# Reshaping a nanobody against restriction endonuclease subunit M

The target is restriction endonuclease subunit M from Gammaproteobacteria: MNIKKLSEIMEVRAGHTFRGKAEDGSRNDGYKVVQIKDIREGGVDFSTLPFAAVELGKAKNILHSDDILIPLRGNRIEAALITLPNELPVITTNQIAILSAPRADVKSAYICWYLNSNEGRSQISRLKVGSVISNIGLKDLSNLPVPLPNLHTQIKIAKAYKNWISQKKILESLTNNGEKILDTFCTKLLREDP

The starting nanobody, numbered sequentially along its chain: QVQLVESGGGSAQPGGSLRLSCAVSGSTDNINRMGWFRQAPGKQRELVARIFRRSGMINYADSVKGRFTISRDNGWNTVYLQSNSLKPEDSAVYYCNVQVYDESDQDLDDYWGQGTQVTVSS

A model of the two together, with the target as the first chain:
């Protein structure tokens, strides 16, 4: 099994550098922006993304489906595999790395799984500097050692990972629905008590 | 639910040109990217050129930059590879690749053609 630097198998870039706040609630057009808070459970919630505080045409590194986003800051580093739901342009901030343009023998979903795996998280933890501030340099992330099995193995792992992420979303929905049903039912019983 | 048919392969002299075409049938509305890969005997399949729908970004392998050009029609029904200044090292089976969002499994799927042989005489 070969070990490769992340930069040898994917392009590694930071998102857009904002002068101030990344989002602009007064805008109704332009880029949507992904921030660290929007990365959850190996994915991004696109339904409530705000517009970016940058004019259309003024940002670089527009996201594509099959890109991976990984935070460069924070105690919980969680990578997200991007599948864009529509044609609206989406960017991210310089606190998040964009992994894109994989080699032909690399599946993005496999890389995303690895980054979120126990081994991947352990390797990422070795890149963190300082005891109080959890930060990862883009250059250090670019040099992250990644095991690269043959493409057949990557496809098997990618399929298992994607299936689990889909199952996880279903379980979350069932949990949320159950909580809503319980609250509604029990509240009705309380209010109907003579 | 995409089918790919490559054409335009064949033999060339060093310094010659070939134009490869890949016809894409089925739903093309959800294409994320299209490209060309190649595989020489005993070697791994490698990227030659790739174009992304959303941004128009193009990737070329270093070995073909300045010699090969990827393009597509406006409807994303055909992707082309104009291969100029051919070298014996360019001899390989060339594969068309299309990555499509599949609504049925809500995932990105890669589709591959059967390949077309390019042979550049030594």
């Amino acid at each position: 099994m070969n070990i490769k630097k992340l930069s040898e198998i994917m392009e590694v870039r930071a998102g857009h550098t904002f002068r101030g706040k990344a989002e602009d609630g007064s805008r109704n057009d332009g880029y949507k922006v992904v921030q660290i808070k929007d990365i959850r459970e190996g994915g991004v919630d696109f339904s409530t993304l705000p517009f970016a505080a940058v004019e259309l045409g003024k940002a670089k590194n527009i996201l594509h489906s099959d890109d991976i986003l990984i935070p460069l800051r924070g105690n919980r580093i969680e990578a997200a595999l991007i599948t864009l739901p529509n044609e609206l342009p989406v960017i991210t901030t310089n606190q998040i790395a964009i992994l894109s343009a994989p080699r032909a023998d690399v599946k993005s979903a496999y890389i995303c799984w690895y980054l979120n795996s126990n081994e991947g998280r352990s390797q990422i933890s070795r890149l963190k500097v300082g005891s109080v501030i959890s930060n990862i340099g883009l250059k250090d992330l670019s040099n992250l050692p990644v095991p690269l099995p043959n493409l057949h193995t990557q496809i098997k792992i990618a399929k298992a990972y994607k299936n689990w992420i889909s199952q996880k979303k279903i379980l979350e929905s069932l949990t949320n629905n159950g909580e809503k049903i319980l609250d509604t039912f029990c509240t009705k019983l309380l209010r109907e008590d003579p | 639910q995409v089918q790919l048919v490559e054409s335009g392969g064949g033999s060339a002299q060093p310094g010659g040109s070939l134009r490869l075409s890949c016809a894409v049938s089925g739903s093309t509305d959800n294409i994320n990217r299209m490209g060309w890969f190649r595989q020489a005997p005993g070697k791994q399949r490698e990227l030659v050129a790739r174009i992304f729908r959303r941004s128009g970004m193009i990737n070329y392998a270093d070995s073909v930059k300045g010699r090969f050009t990827i393009s597509r029609d406006n409807g994303w029904n055909t992707v082309y590879l104009q291969s100029n200044s051919l070298k014996p090292e360019d001899s390989a089976v060339y594969y068309c690749n299309v990555q499509v969002y599949d609504e049925s499994d809500q995932d990105l799927d890669d589709y591959w053609g059967q390949g077309t042989q390019v042979t550049v005489s030594s």

All structures and binding changes here are computed predictions rather than measurements.

## Round 1: Arg50Leu

In the binder's CDR2, Arg50 hydrogen-bonds to the backbone of target Pro102. What happens with a hydrophobic leucine there?

Result: The substitution is predicted to destabilize the complex, and the variant has no reliable placement on the target. Leucine cannot donate that hydrogen bond, which may explain the loss.

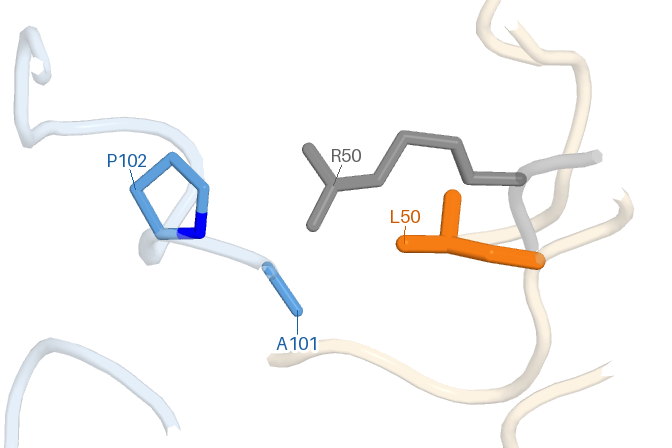
Arg50Leu near target Ala101 and Pro102, with the old side chain in gray, the new one in orange and target residues in blue. Here and below, any dashes link polar atoms that lie close in one sampled model; the text counts only contacts that most of the models share.

## Round 2: Asn32Ala

Asn32, in CDR1, rests against target Ser65 and hydrogen-bonds to its backbone. How does a small alanine compare?

Result: The predicted complex is less stable, and its arrangement becomes uncertain. A methyl group probably cannot stand in for the amide's hydrogen bond.

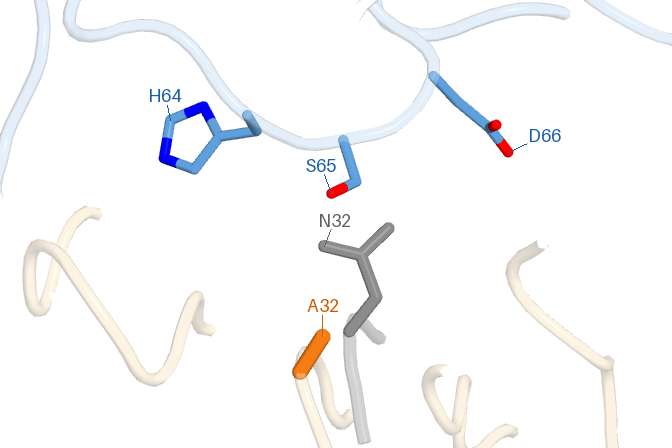
Asn32Ala beside target His64, Ser65 and Asp66.

## Round 3: Arg54Gln

CDR2's Arg54 lies against target Leu84 and Glu87 and hydrogen-bonds to the backbone of Asn86, Glu87 and Leu88. What does a shorter, neutral glutamine do?

Result: Arg54Gln is predicted to stabilize the complex and gives the best design so far. Gln54 keeps only the bond to the Leu88 backbone, so the contacts do not explain the gain. A compact polar group may simply be easier to fit beside this loop.

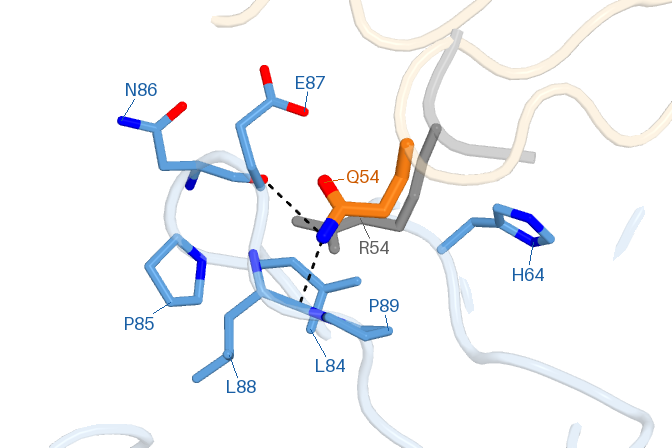
Arg54Gln with target His64 and the loop from Leu84 to Pro89.

## Round 4: Asn32Gln

Binder Asn32 meets target Ser65 through its amide. What if that amide sits one carbon farther out?

Result: Strong destabilization is predicted, with no dependable binding geometry. The chemical group is unchanged, so its reach seems to matter.

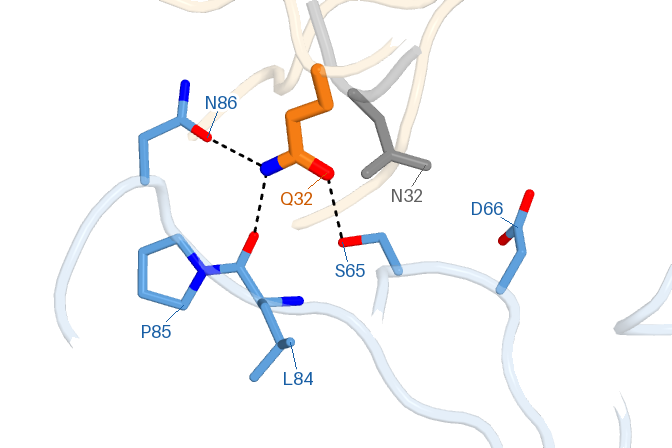
Asn32Gln among target Ser65, Asp66, Leu84, Pro85 and Asn86.

## Round 5: Ser55Thr

Ser55, in CDR2, touches target Ile62 and His64 and hydrogen-bonds to the histidine. What difference does threonine's extra methyl make?

Result: Predicted stability is essentially unchanged, and serine stays. Thr55 keeps both the contact and the bond with His64, presumably because it retains a hydroxyl, but leaves Ile62. Elsewhere, the backbone of binder Gln106 gains a hydrogen bond to target Lys162, while binder Asn32 no longer rests against Ser65.

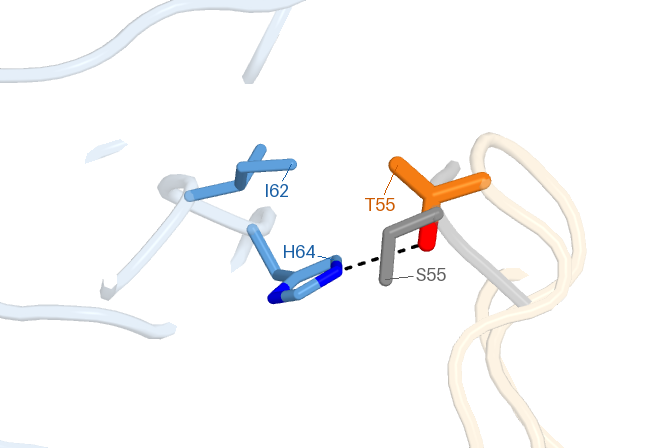
Ser55Thr next to target Ile62 and His64.

## Round 6: Gln99Tyr

From CDR3, Gln99 hydrogen-bonds to target Asp66. How does tyrosine, another hydrogen-bond donor, fare?

Result: The complex is predicted to be much less stable, and no convincing docked structure emerges. The rigid ring probably cannot put its hydroxyl where the amide was.

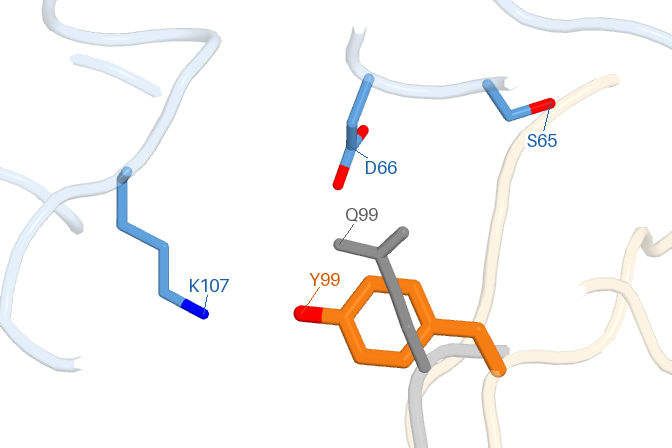
Gln99Tyr near target Ser65, Asp66 and Lys107.

## Round 7: Ser55Tyr

Binder Ser55 sits against target Ile62 and His64, bonding to the latter. What if its hydroxyl is carried on an aromatic ring?

Result: This is predicted to destabilize the complex sharply, leaving the binder's position unresolved. Since threonine is tolerated, the likely problems are the ring's bulk and a hydroxyl displaced from His64.

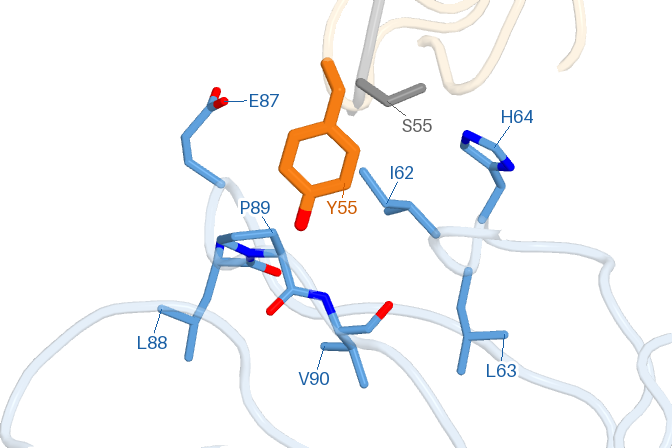
Ser55Tyr laid onto the earlier design's pose, with target Ile62 to His64 and Glu87 to Val90.

## Round 8: Ser55Ile

The same binder serine has a hydrophobic neighbor in target Ile62 and a polar partner in His64. How does isoleucine suit that setting?

Result: Predicted stability falls steeply, and the docking is uncertain. Isoleucine branches like threonine but is larger and has no hydroxyl. Taken together, the variants suggest that this position needs a hydroxyl on a short side chain.

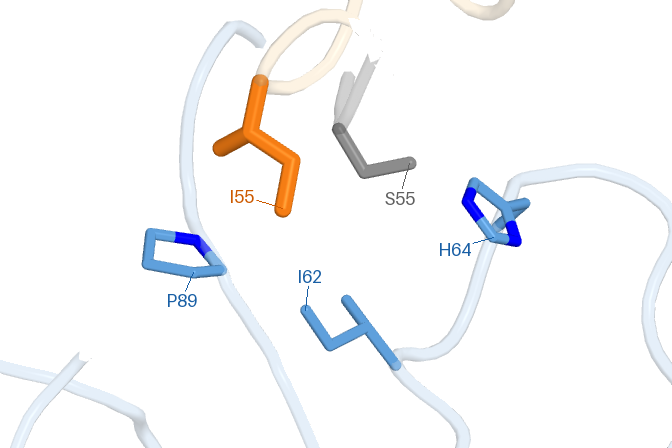
Ser55Ile beside target Ile62, His64 and Pro89.

## Round 9: Arg33Ser

Arg33, in CDR1, forms a salt bridge with target Asp66 and leans on Pro102. What follows from shortening it to serine?

Result: The model predicts a heavily destabilized complex with no settled arrangement. Serine has neither the charge nor the length to replace the salt bridge, a likely cause.

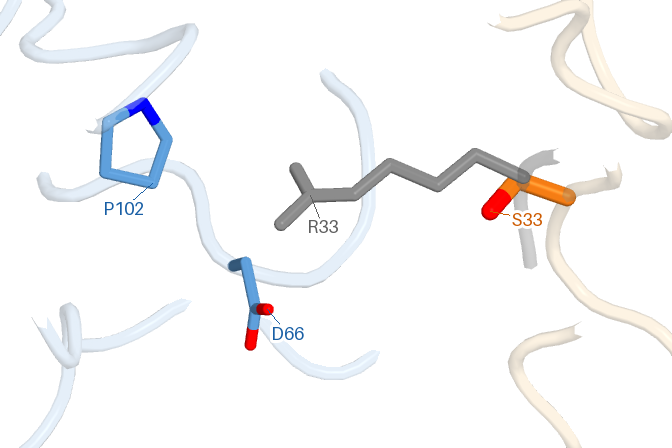
Arg33Ser with target Asp66 and Pro102.

## Round 10: Leu108Thr

CDR3's Leu108 covers target Ser65 and Asp66, and its backbone hydrogen-bonds to target Lys107. How does a smaller, polar threonine compare?

Result: The complex is predicted to be about as stable as before, so leucine remains. Thr108 only grazes Ser65, Asp66 and Thr83.

CDR1 contacts shift too. The backbone of binder Ile31 bonds to target Asn86, Arg33 bonds to the Ser65 backbone, and Asn32 trades its former Ser65 contacts for a different hydrogen bond to that residue. These changes may offset the looser fit, or leucine may contribute little.

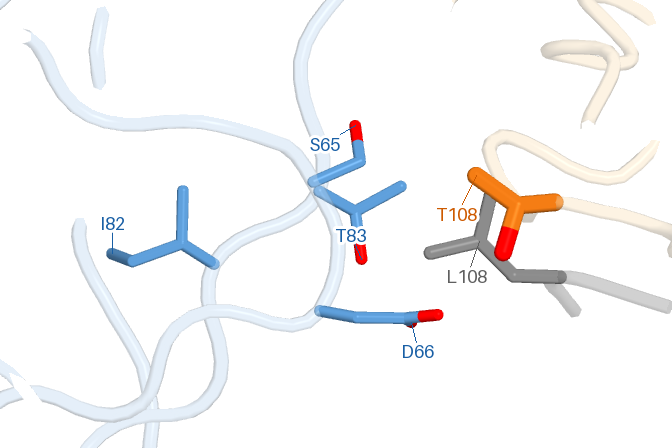
Leu108Thr near target Ser65, Asp66, Ile82 and Thr83.

## Round 11: Phe52Arg

The ring of CDR2's Phe52 lies against target His64. What happens when arginine takes its place?

Result: A large loss of stability is predicted, and the binder cannot be placed with confidence. The histidine probably pairs better with a flat, neutral ring than with a flexible, charged chain.

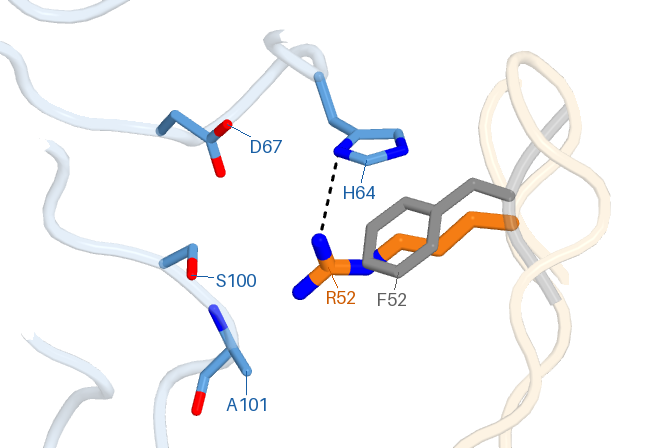
Phe52Arg among target His64, Asp67, Ser100 and Ala101.

## Round 12: Asp107Ser

Binder Asp107, in CDR3, touches target Lys162 and forms a salt bridge with it. What does a neutral serine change?

Result: Predicted stability holds level, and aspartate is kept. Ser107 still touches Lys162 without the salt bridge, while binder Gln54 gains a hydrogen bond to the backbone of target Pro85. The charge appears dispensable in this design.

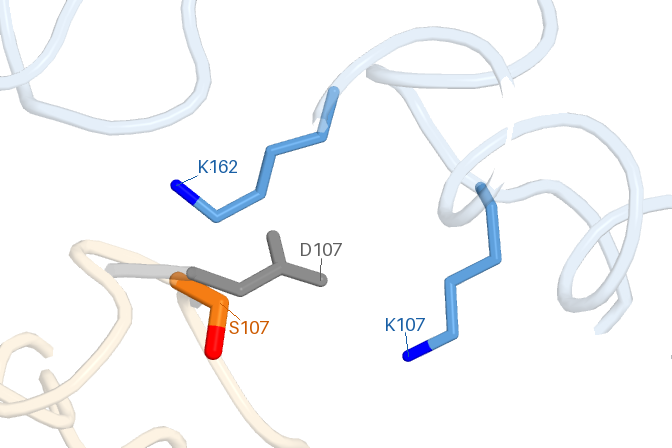
Binder Asp107Ser with target Lys107 and Lys162.

## Round 13: Asp109Asn

Asp109, in CDR3, makes no consistent contact with the target. What is the effect of turning its acid into an amide?

Result: The substitution is predicted to stabilize the complex, and it joins Arg54Gln in the best design so far. Asn109 merely brushes target Lys107, too little to explain the gain. Removing a negative charge from this acidic CDR3 may help the loop settle.

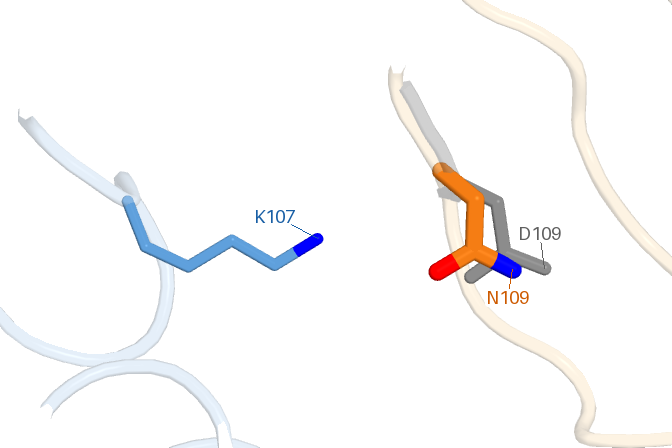
Asp109Asn near target Lys107.

## Round 14: Asn32Asp

Binder Asn32 touches target Ser65 and bonds to its backbone. How does aspartate, similar in shape but negatively charged, behave?

Result: Marked destabilization is predicted, with no trustworthy bound structure. Aspartate cannot donate a hydrogen bond and would bring its charge near target Asp66. Alongside alanine and glutamine, it suggests a need for a neutral amide of just asparagine's length.

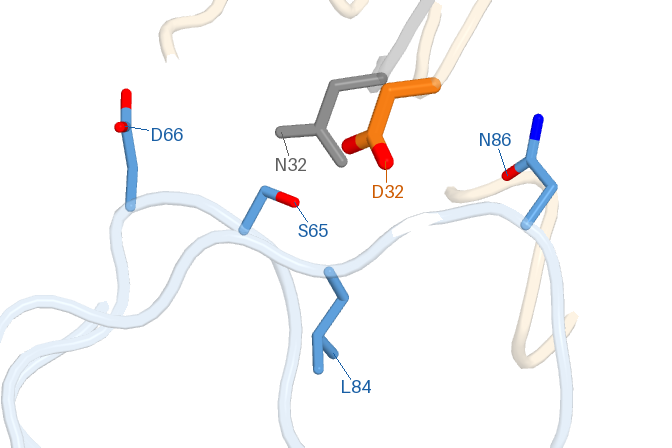
Asn32Asp beside target Ser65, Asp66, Leu84 and Asn86.

## Round 15: Leu108Trp

Binder Leu108 lies over target Ser65 and Asp66, with a backbone hydrogen bond to target Lys107. What does a much larger tryptophan do?

Result: Leu108Trp is predicted to stabilize the complex greatly and is carried into the best design so far. Trp108 keeps leucine's contacts and extends to target Thr83, touching it and forming a hydrogen bond. The broad indole probably fills space that leucine and threonine leave open, while offering a donor.

Nearby, binder Asn109 gains a hydrogen bond to target Lys107, and the Gln106 backbone gains one to Lys162. Binder Asp107 moves close to the like-charged target Asp66, a possible cost.

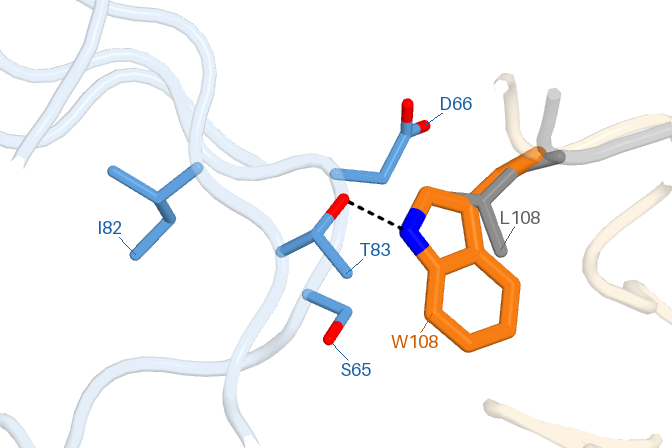
Leu108Trp with target Ser65, Asp66, Ile82 and Thr83.

## Round 16: Asp107Gly

Binder Asp107 now forms a salt bridge with target Lys107, touches Lys162 and sits near Asp66. What happens without its side chain?

Result: Glycine is predicted to destabilize the complex and is not adopted. It makes only faint contact with Lys162, and the bond from the binder's Gln106 backbone to that lysine disappears. Serine was tolerated, though in an earlier design, so lost contact and added flexibility may matter more than lost charge.

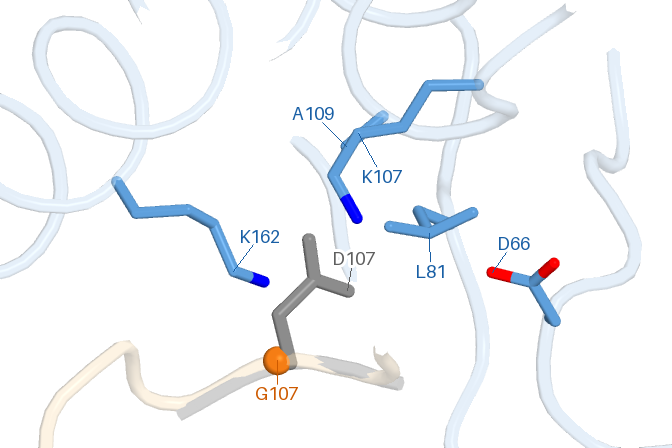
Binder Asp107Gly among target Asp66, Leu81, Lys107, Ala109 and Lys162.

## Round 17: Tyr101Gly

CDR3's Tyr101 makes only light contact with target Thr83. How does glycine compare?

Result: The predicted complex is far less stable, so tyrosine stays. Gly101 has no lasting target contact, and binder Ser55 no longer rests against His64. Such small changes hardly account for the drop; the tyrosine may support CDR3's shape, which glycine would loosen.

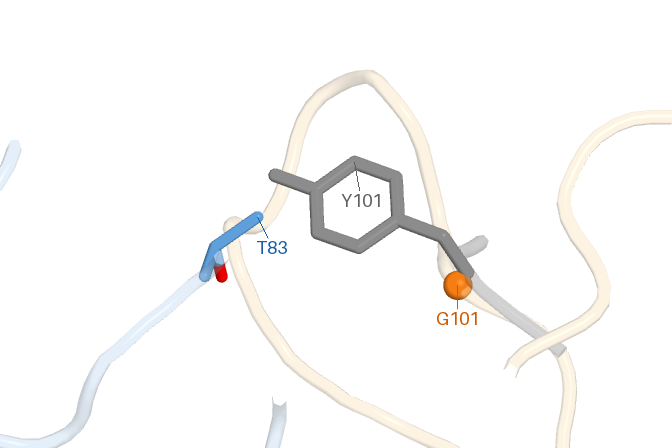
Tyr101Gly near target Thr83.

## The final design

The best design overall carries Arg54Gln/Leu108Trp/Asp109Asn: QVQLVESGGGSAQPGGSLRLSCAVSGSTDNINRMGWFRQAPGKQRELVARIFRQSGMINYADSVKGRFTISRDNGWNTVYLQSNSLKPEDSAVYYCNVQVYDESDQDWNDYWGQGTQVTVSS

Its complex is predicted to be much more stable than the starting one, with a confidently modelled interface.

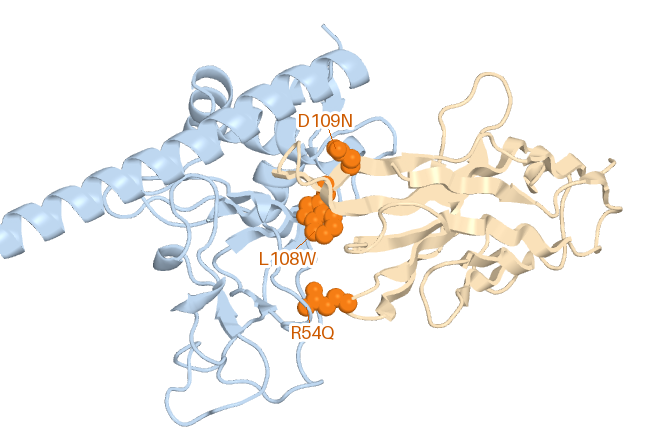
The whole final complex, with the target in pale blue, the binder in pale orange and the changed side chains as orange spheres.

## What this target wants from a binder

The predictions center on target His64, Ser65 and Asp66. At His64, they favor the binder's aromatic Phe52 and a short hydroxyl side chain at 55, with Met57 alongside. Ser65 suits the amide of Asn32, and Asp66 suits positively charged Arg33 and hydrogen-bonding Gln99. Tryptophan at 108, which spans Ser65, Asp66 and Thr83, brings the largest predicted gain.

Around that core, the predictions favor neutral amides at binder positions 54 and 109, facing the target's Leu88 backbone and Lys107. They also favor keeping Arg50, Tyr101 and a small polar or acidic side chain at binder 107. Framework residues Phe37, Arg45 and Trp112 meet target Ala104, though their preferences are untested.

The predictions disfavor bulky side chains at 55 and 99, a change of length or charge at 32, leucine at 50, serine at 33, arginine at 52, and glycine at 101 or 107.